# Reading a nanobody interface on a tail assembly chaperone

The starting design is a 116-residue nanobody whose three CDR loops rest against a largely helical surface of its target, a Lactobacillaceae tail assembly chaperone.

Target: MTVKINAKKLGIKAPVEVKESNRNFLKILKIQKQMLKVQTLSEDASDEDLLTTTIESNEAVIDFITDILRLDSKHADKLMDLSTEETGELMQQIILKLQHQDPEELNEAQADEAEEQLTETEKK

Starting nanobody: QLQLVESGGGLVQAGGSMRLSCAASGTIINYVVGWHRQAPGKQRELVAKIGSGGTYYDDSVKGRFTISRDNTKNTVYLQMNSLKVEDTAVYYCAARHTLNPLLKYWGQGTQVTVSS

Predicted starting complex, target first:
Amino acid sequence: MTVKINAKKLGIKAPVEVKESNRNFLKILKIQKQMLKVQTLSEDASDEDLLTTTIESNEAVIDFITDILRLDSKHADKLMDLSTEETGELMQQIILKLQHQDPEELNEAQADEAEEQLTETEKK
Amino acid sequence: QLQLVESGGGLVQAGGSMRLSCAASGTIINYVVGWHRQAPGKQRELVAKIGSGGTYYDDSVKGRFTISRDNTKNTVYLQMNSLKVEDTAVYYCAARHTLNPLLKYWGQGTQVTVSS
């Protein structure tokens, strides 16, 4: 089984199909473990600890998205041009959809279905 | 620039319940959102937080308070049950970005007063 990922921010027009596999599940666990480091940061963490965690987290998220979406070099380069906010939103979409915990997964499927129906019936 | 607005505070009798809301001006999915409180004469303390790694509660509120979030409304809630006079404080919502923890935002606070 696969889930559909909206990667239009990377210049990929069609949804990207991602397998619901043990391999991809393990990738999700690894990125969630890295994100846990941010959540467990001390309220009085030093600037150096904050910067180190920031660098590690961004590298891990870039690697995760590149690997799980199987991005070629062109689209991996576009990923590097996204803001941290856009990058995080894409990461969360992937995680939530593969775990079937994303309310937007249902809405996105309904939007895709509606777009197909509009194209067939309304003649854009 | 994320803006946070707390609501739901007020006066409540000991043993009572209250729900605080923290409405964000944007998507909160990339944030760890927490509630802090500052009682008269005390330092501000973390009460609870919620993120992709789960929830955390201070020992003083475990079993009585529940933090939750609604990503579609960009809102975080703090359900406070079995309230004690010692819970009297100004409650602040704070959000720390998961990919850039240097970005942290605070609300203006809401007063919670628990009377005996």

Numbering is sequential along each chain. CDR1 sits near target E85 and Q92, CDR2 hydrogen-bonds to target Q39, and CDR3 covers a hydrophobic stretch including target V38, L50 and L51. All structures and outcomes here are computed, not measured. Each variant is made from, and compared with, the template: the best design so far.

## 1. Would G53V hurt the binder's grip?

Result: No, predicted binding improves. The CDR2 glycine offers a backbone hydrogen bond to target Q39. Valine instead rests against target Q32 and L36, probably covering helix surface that glycine cannot reach. Binder H97 also gains contact with target T84. This variant becomes the template.

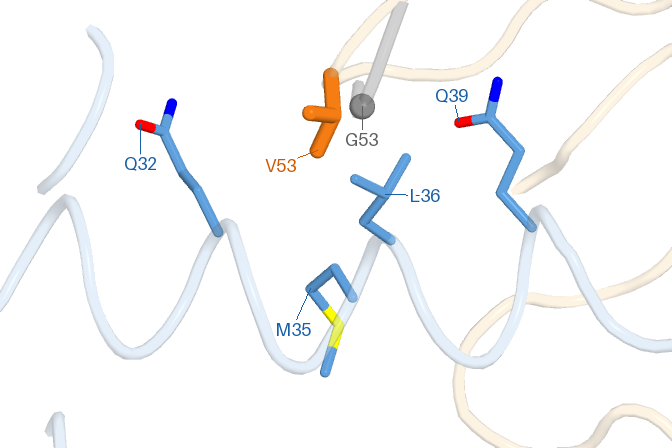
G53V near target Q32, L36 and Q39, with the old binder overlaid on the new pose (old side chain gray, new orange, target blue). Throughout, dashed lines are the polar contacts of just the one model drawn; a bond that most other predictions lack is treated as absent in the text.

## 2. Should I29L, N30T, S52T and Y57D go into affinity maturation?

Result: They are optional; modelled binding is about the same. Binder position 30 loses its hydrogen bonds to target E85, while binder L29 and T52 gain backbone bonds to target Q92 and Q39, respectively, perhaps compensating. Neither residue at 57 makes lasting contact. The template stays.

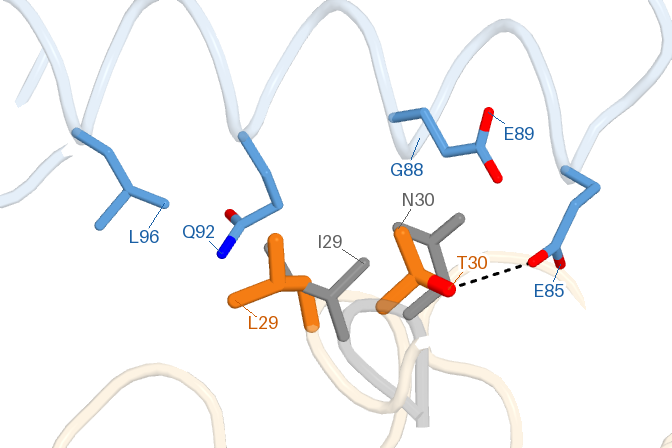
N30T and I29L beside target E85, E89, Q92 and L96.

## 3. Do G51S, V53G, R96K and H97N reduce affinity?

Result: Yes, predicted affinity falls sharply, and the binder cannot be placed reliably. The swaps remove the valine touching target Q32 and L36 and the histidine bonded to target E85. Either loss could matter, but neither is isolated. The template stays.

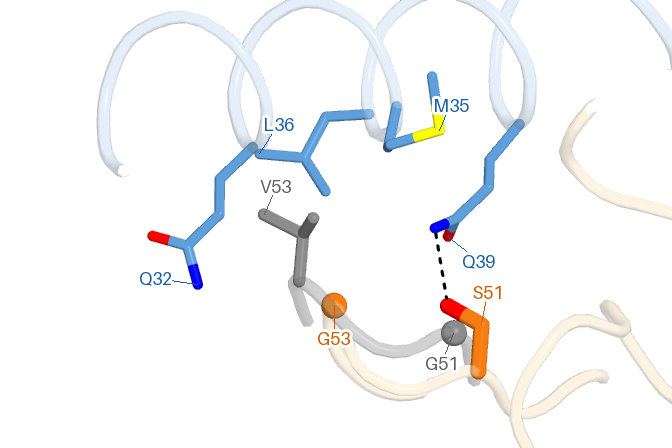
V53G and G51S with target Q32, L36 and Q39.

## 4. Is combining N30R, V53Q, Y57W and L99W a gain or a loss?

Result: A predicted gain, with a shifted pose. Binder R30 replaces hydrogen bonds to target E85 with salt bridges to E85 and E89, suiting this acidic patch. Binder W99 adds target M91 to its neighbours and W57 reaches target K124, while Q53 only grazes the surface valine covered. No single swap can take the credit, and all four enter the template.

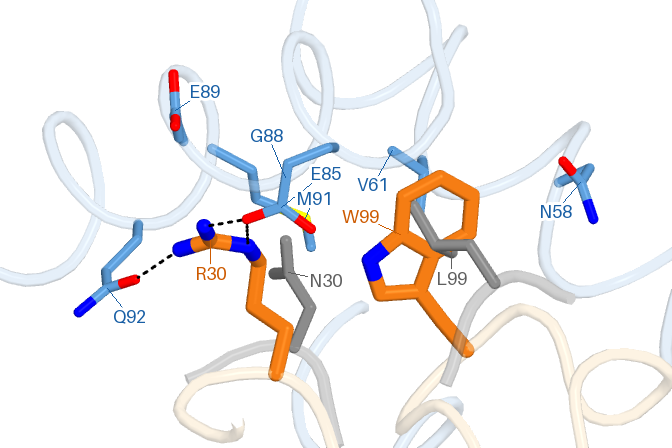
L99W and N30R among target N58, E85, E89 and M91.

## 5. Do W99L and P101A make a better binder than the template?

Result: Yes, this is expected to be the better binder. The pose moves, and binder L99 touches less of the target than tryptophan but regains a backbone hydrogen bond to target N58. Binder A101 loses target V38 yet bonds through its backbone to target T54, possibly because replacing proline frees a backbone NH. Both swaps are kept.

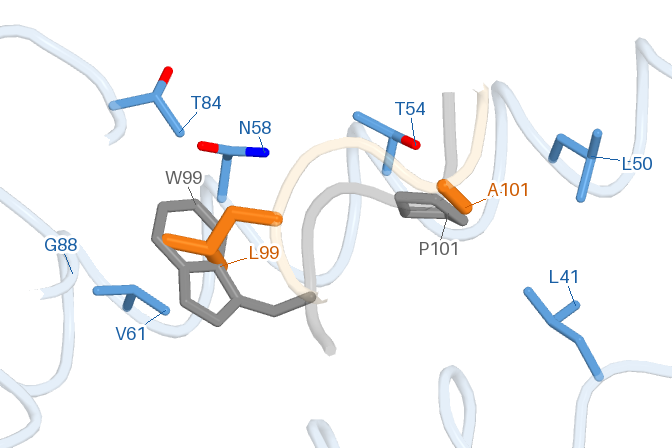
W99L and P101A near target L50, T54, N58 and T84.

## 6. What happens to binding with R30F, V32Y, W57K and L102V?

Result: Computed binding gets much weaker, and no dependable pose emerges. Phenylalanine cannot keep arginine's salt bridges to target E85 and E89. Tyrosine may crowd target Q39, and valine may fall short of target L50 and L51, though these are inferences from the old contacts. The template stays.

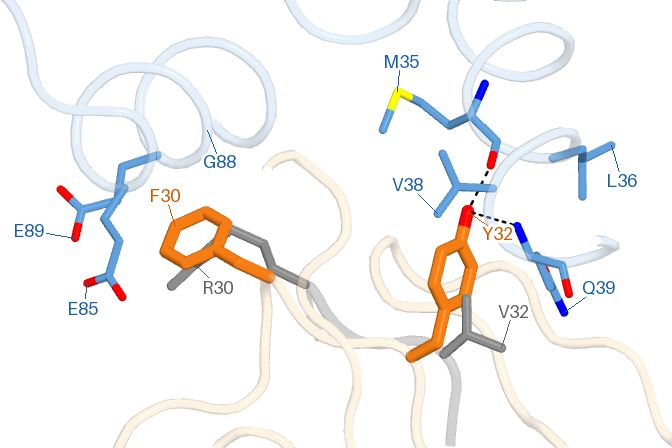
R30F and V32Y with target Q39, E85 and E89.

## 7. Would R30N, I50L, Q53V and A101L hurt the grip?

Result: No, they are predicted to improve it. In a shifted pose, binder L101 keeps the backbone bond to target T54 and spreads across target V38, L50, T53 and T54, plausibly filling space alanine leaves open. Binder N30 trades salt bridges for hydrogen bonds to target E85, V53 retains only target Q32 of glutamine's partners, and position 50 stays peripheral. Binder G51 gains a backbone bond to target Q39. The four swaps join the template together.

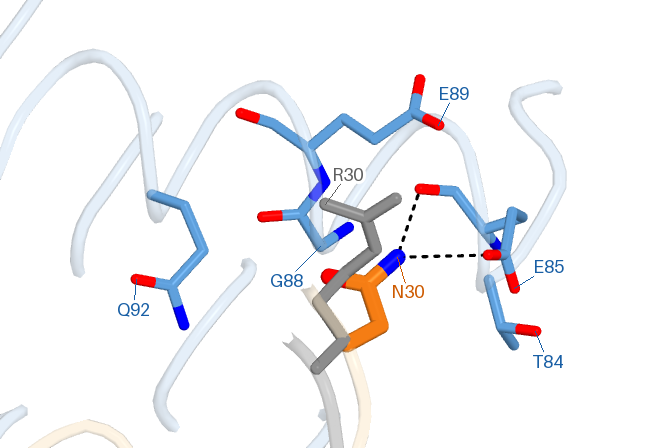
R30N beside target E85, G88, E89 and Q92.

## 8. Should N30D, V53I, N100F and L102I be carried forward?

Result: No; they severely undermine modelled binding and leave the pose uncertain. Aspartate puts negative charge where asparagine bonded to target E85, so repulsion is plausible. The isoleucines reshape side chains that met target Q32, L50 and L51, and phenylalanine adds bulk near target T54, so the cause remains unresolved.

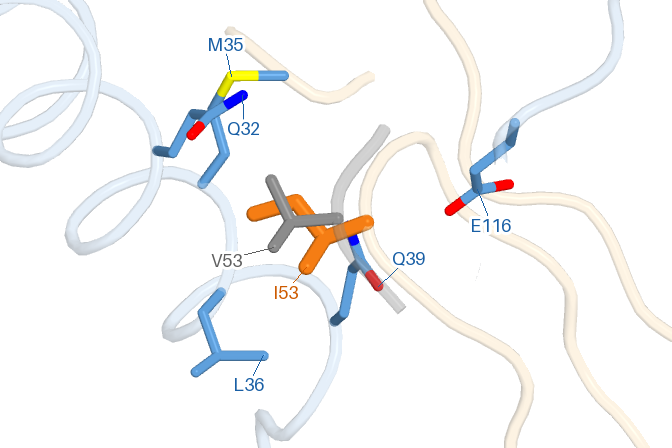
V53I with target Q32, M35, L36 and Q39.

## 9. Do Y31H and L50Y lower affinity?

Result: Yes, predicted affinity decreases. Before and after, binder positions 31 and 50 merely brush target E85 and Q39, so their own contacts do not explain it. The effect may be indirect: the pose shifts, and binder H36, K49 and G51 lose hydrogen bonds to target E43, L41 and Q39, respectively. Neither swap is kept.

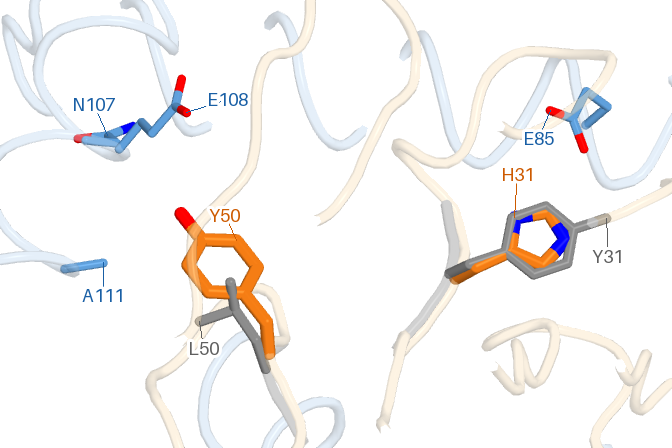
L50Y and Y31H with target E85, N107 and E108, the old binder overlaid on the new pose.

## 10. Is G54L with R96I a gain or a loss?

Result: A computed loss. Binder L54 keeps the backbone bond to target Q39 and adds contact with target L36, while position 96 loses a marginal touch on target L50. As the pose moves, binder K49 lets go of target L41, and binder T98 of target V38, which may outweigh the addition. The template stays.

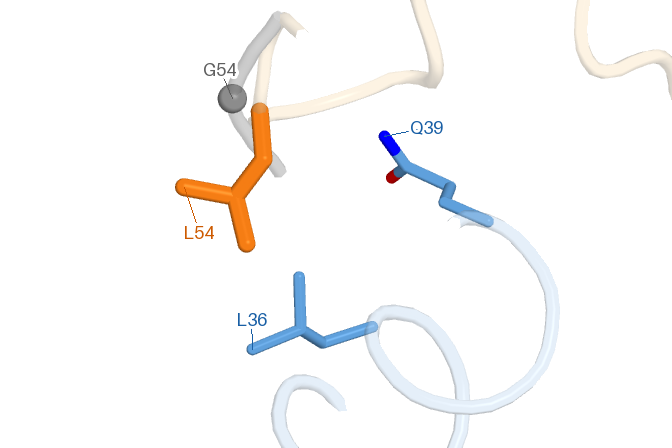
G54L beside target L36 and Q39.

## 11. Do I29F, V53S, R96P and L102Y outdo the template?

Result: No, a far poorer binder is predicted, with no trustworthy placement. Aromatic rings replace aliphatic side chains that met target Q92, L50 and L51, serine replaces the valine against target Q32, and proline may distort CDR3. Any could contribute, and none is kept.

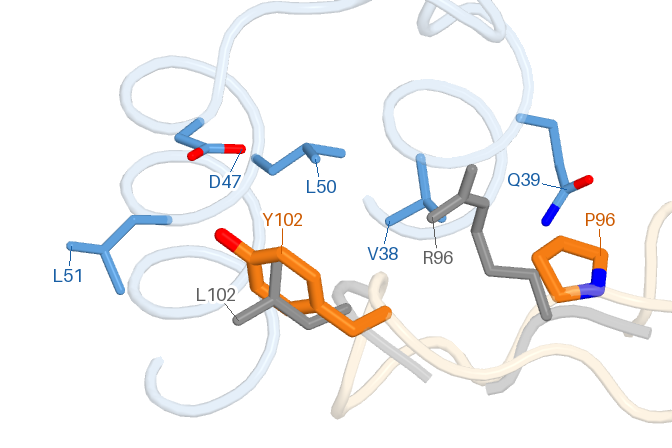
L102Y and R96P with target D47, L50 and L51.

## 12. What happens if we go with N30G, V32E, V53G and H97N?

Result: Modelled binding weakens greatly. Binder positions 30 and 97 both lose hydrogen bonds to target E85, with N97 bonding to target T84 instead. Binder G53 leaves target Q32 for a backbone bond to Q39, which binder E32 still touches. The shifted pose brings new CDR1 contacts with target E85 and E89, apparently too little to compensate. The template stays.

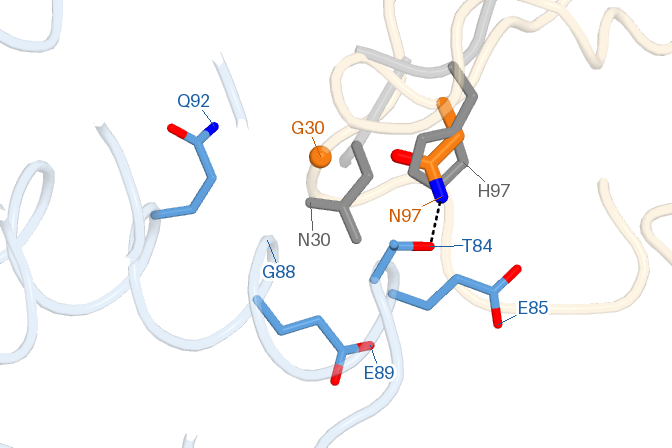
N30G and H97N near target T84, E85 and Q92.

## 13. Would V53G and L101G loosen the binder's hold?

Result: Yes, they are expected to weaken it greatly. The glycines make backbone bonds to target Q39 and T54, but side-chain packing against target Q32, V38, L50, T53 and T54 disappears. The pose shifts, and the framework loses target E43. Backbone bonds alone seem a poor substitute for buried nonpolar surface. Neither swap is kept.

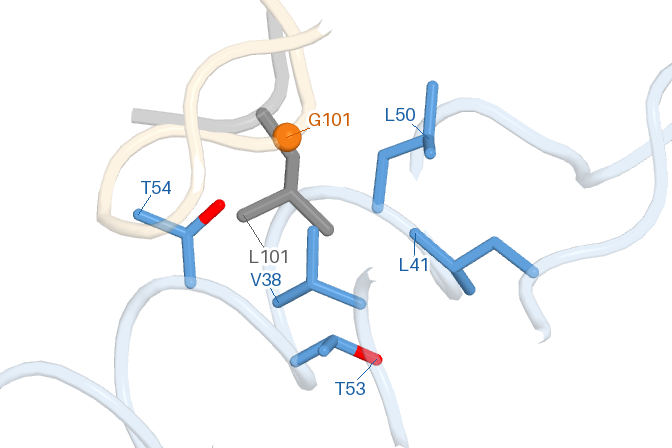
L101G with target V38, L50, T53 and T54.

## 14. Do T98L and L102N belong in affinity maturation?

Result: No; they undermine predicted binding. Binder L98 keeps target V38 and adds M35, but N102 only skims target L50, where leucine lay against both L50 and L51. A polar amide probably suits that greasy patch poorly, although the pose also moves. The template stays.

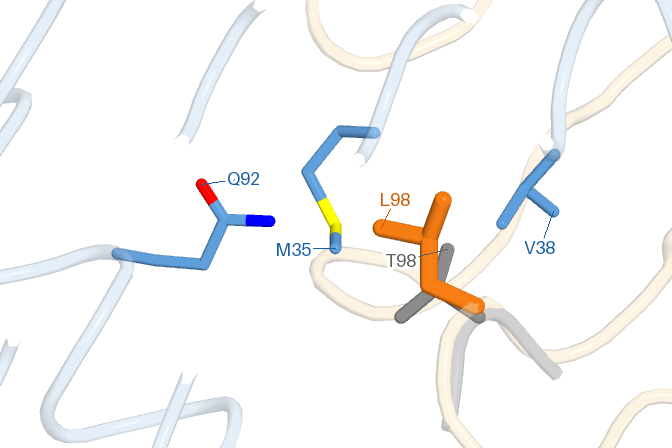
T98L with target M35, V38 and Q92.

## 15. Do N30E and L99V reduce affinity?

Result: Yes, computed affinity drops steeply. Binder E30 gives up hydrogen bonds to target E85 and brings negative charge close to target E85 and E89, a likely source of repulsion. The shorter binder V99 keeps its backbone bond to target N58 but loses S57. In the shifted pose, binder H97 also releases target E85. Both swaps are set aside.

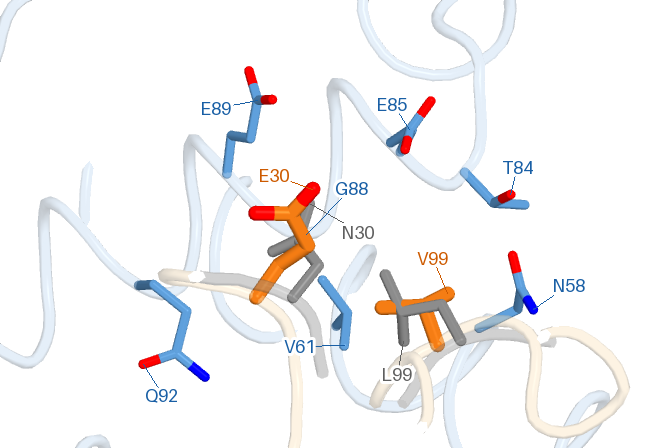
L99V and N30E among target N58, T84, E85 and E89.

## 16. Is combining L50Q, V53H, G54T and R96K a gain or a loss?

Result: A large predicted loss. The pose changes, and binder H53 leaves target Q32, making only glancing contact with target I95, L96 and Q99. Binder T54 still bonds to target Q39, positions 50 and 96 remain marginal, and binder H36 loses target E43. Disturbed CDR2 seating is one possible cause. The template stays.

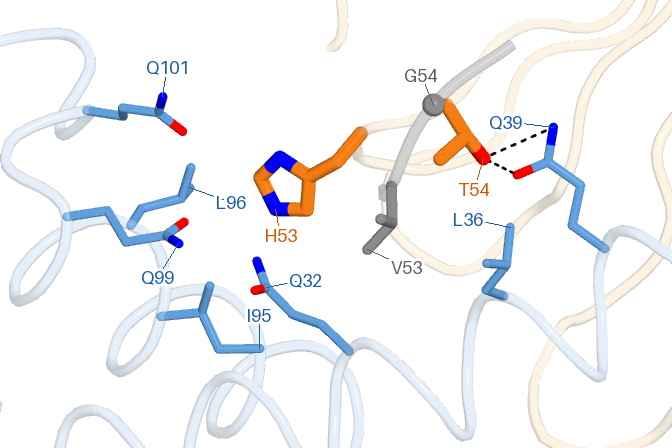
V53H and G54T with target Q32, Q39, I95 and L96.

## The resulting design

Variant 7 is the best overall and is predicted to bind far better than the start. Its net swaps are I50L, G53V, Y57W and P101L, and its interface is modelled with confidence.

Final nanobody: QLQLVESGGGLVQAGGSMRLSCAASGTIINYVVGWHRQAPGKQRELVAKLGSVGTYWDDSVKGRFTISRDNTKNTVYLQMNSLKVEDTAVYYCAARHTLNLLLKYWGQGTQVTVSS

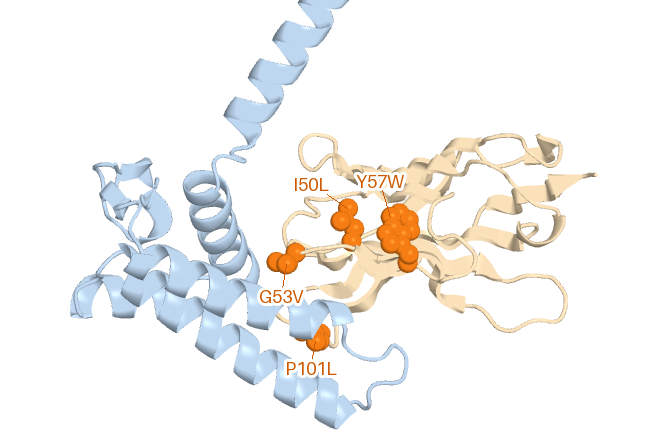
The final complex, target pale blue and binder pale orange, with side chains that differ from the start as orange spheres.

## What this target wants

The predictions favor leucines in CDR3: binder L99 against target S57, N58 and T84, L101 across target V38, L50, T53 and T54, and L102 on target L50 and L51. In CDR2 they favor valine at 53 against target Q32, with binder G51 and G54 bonding through their backbones to target Q39.

The acidic patches favor hydrogen-bond donors or positive charge. Binder N30 and H97 engage target E85, and arginine at 30 also appears in improved variants. Binder H36, K49 and K104 engage target E43.

Most swaps come in groups, so the warnings are inferences. The predictions disfavor acidic residues at binder position 30, glycines at 53 and 101, and replacing H97 or L102. They also caution against bulk at 50 or 54, which may shift the pose and cost contacts elsewhere.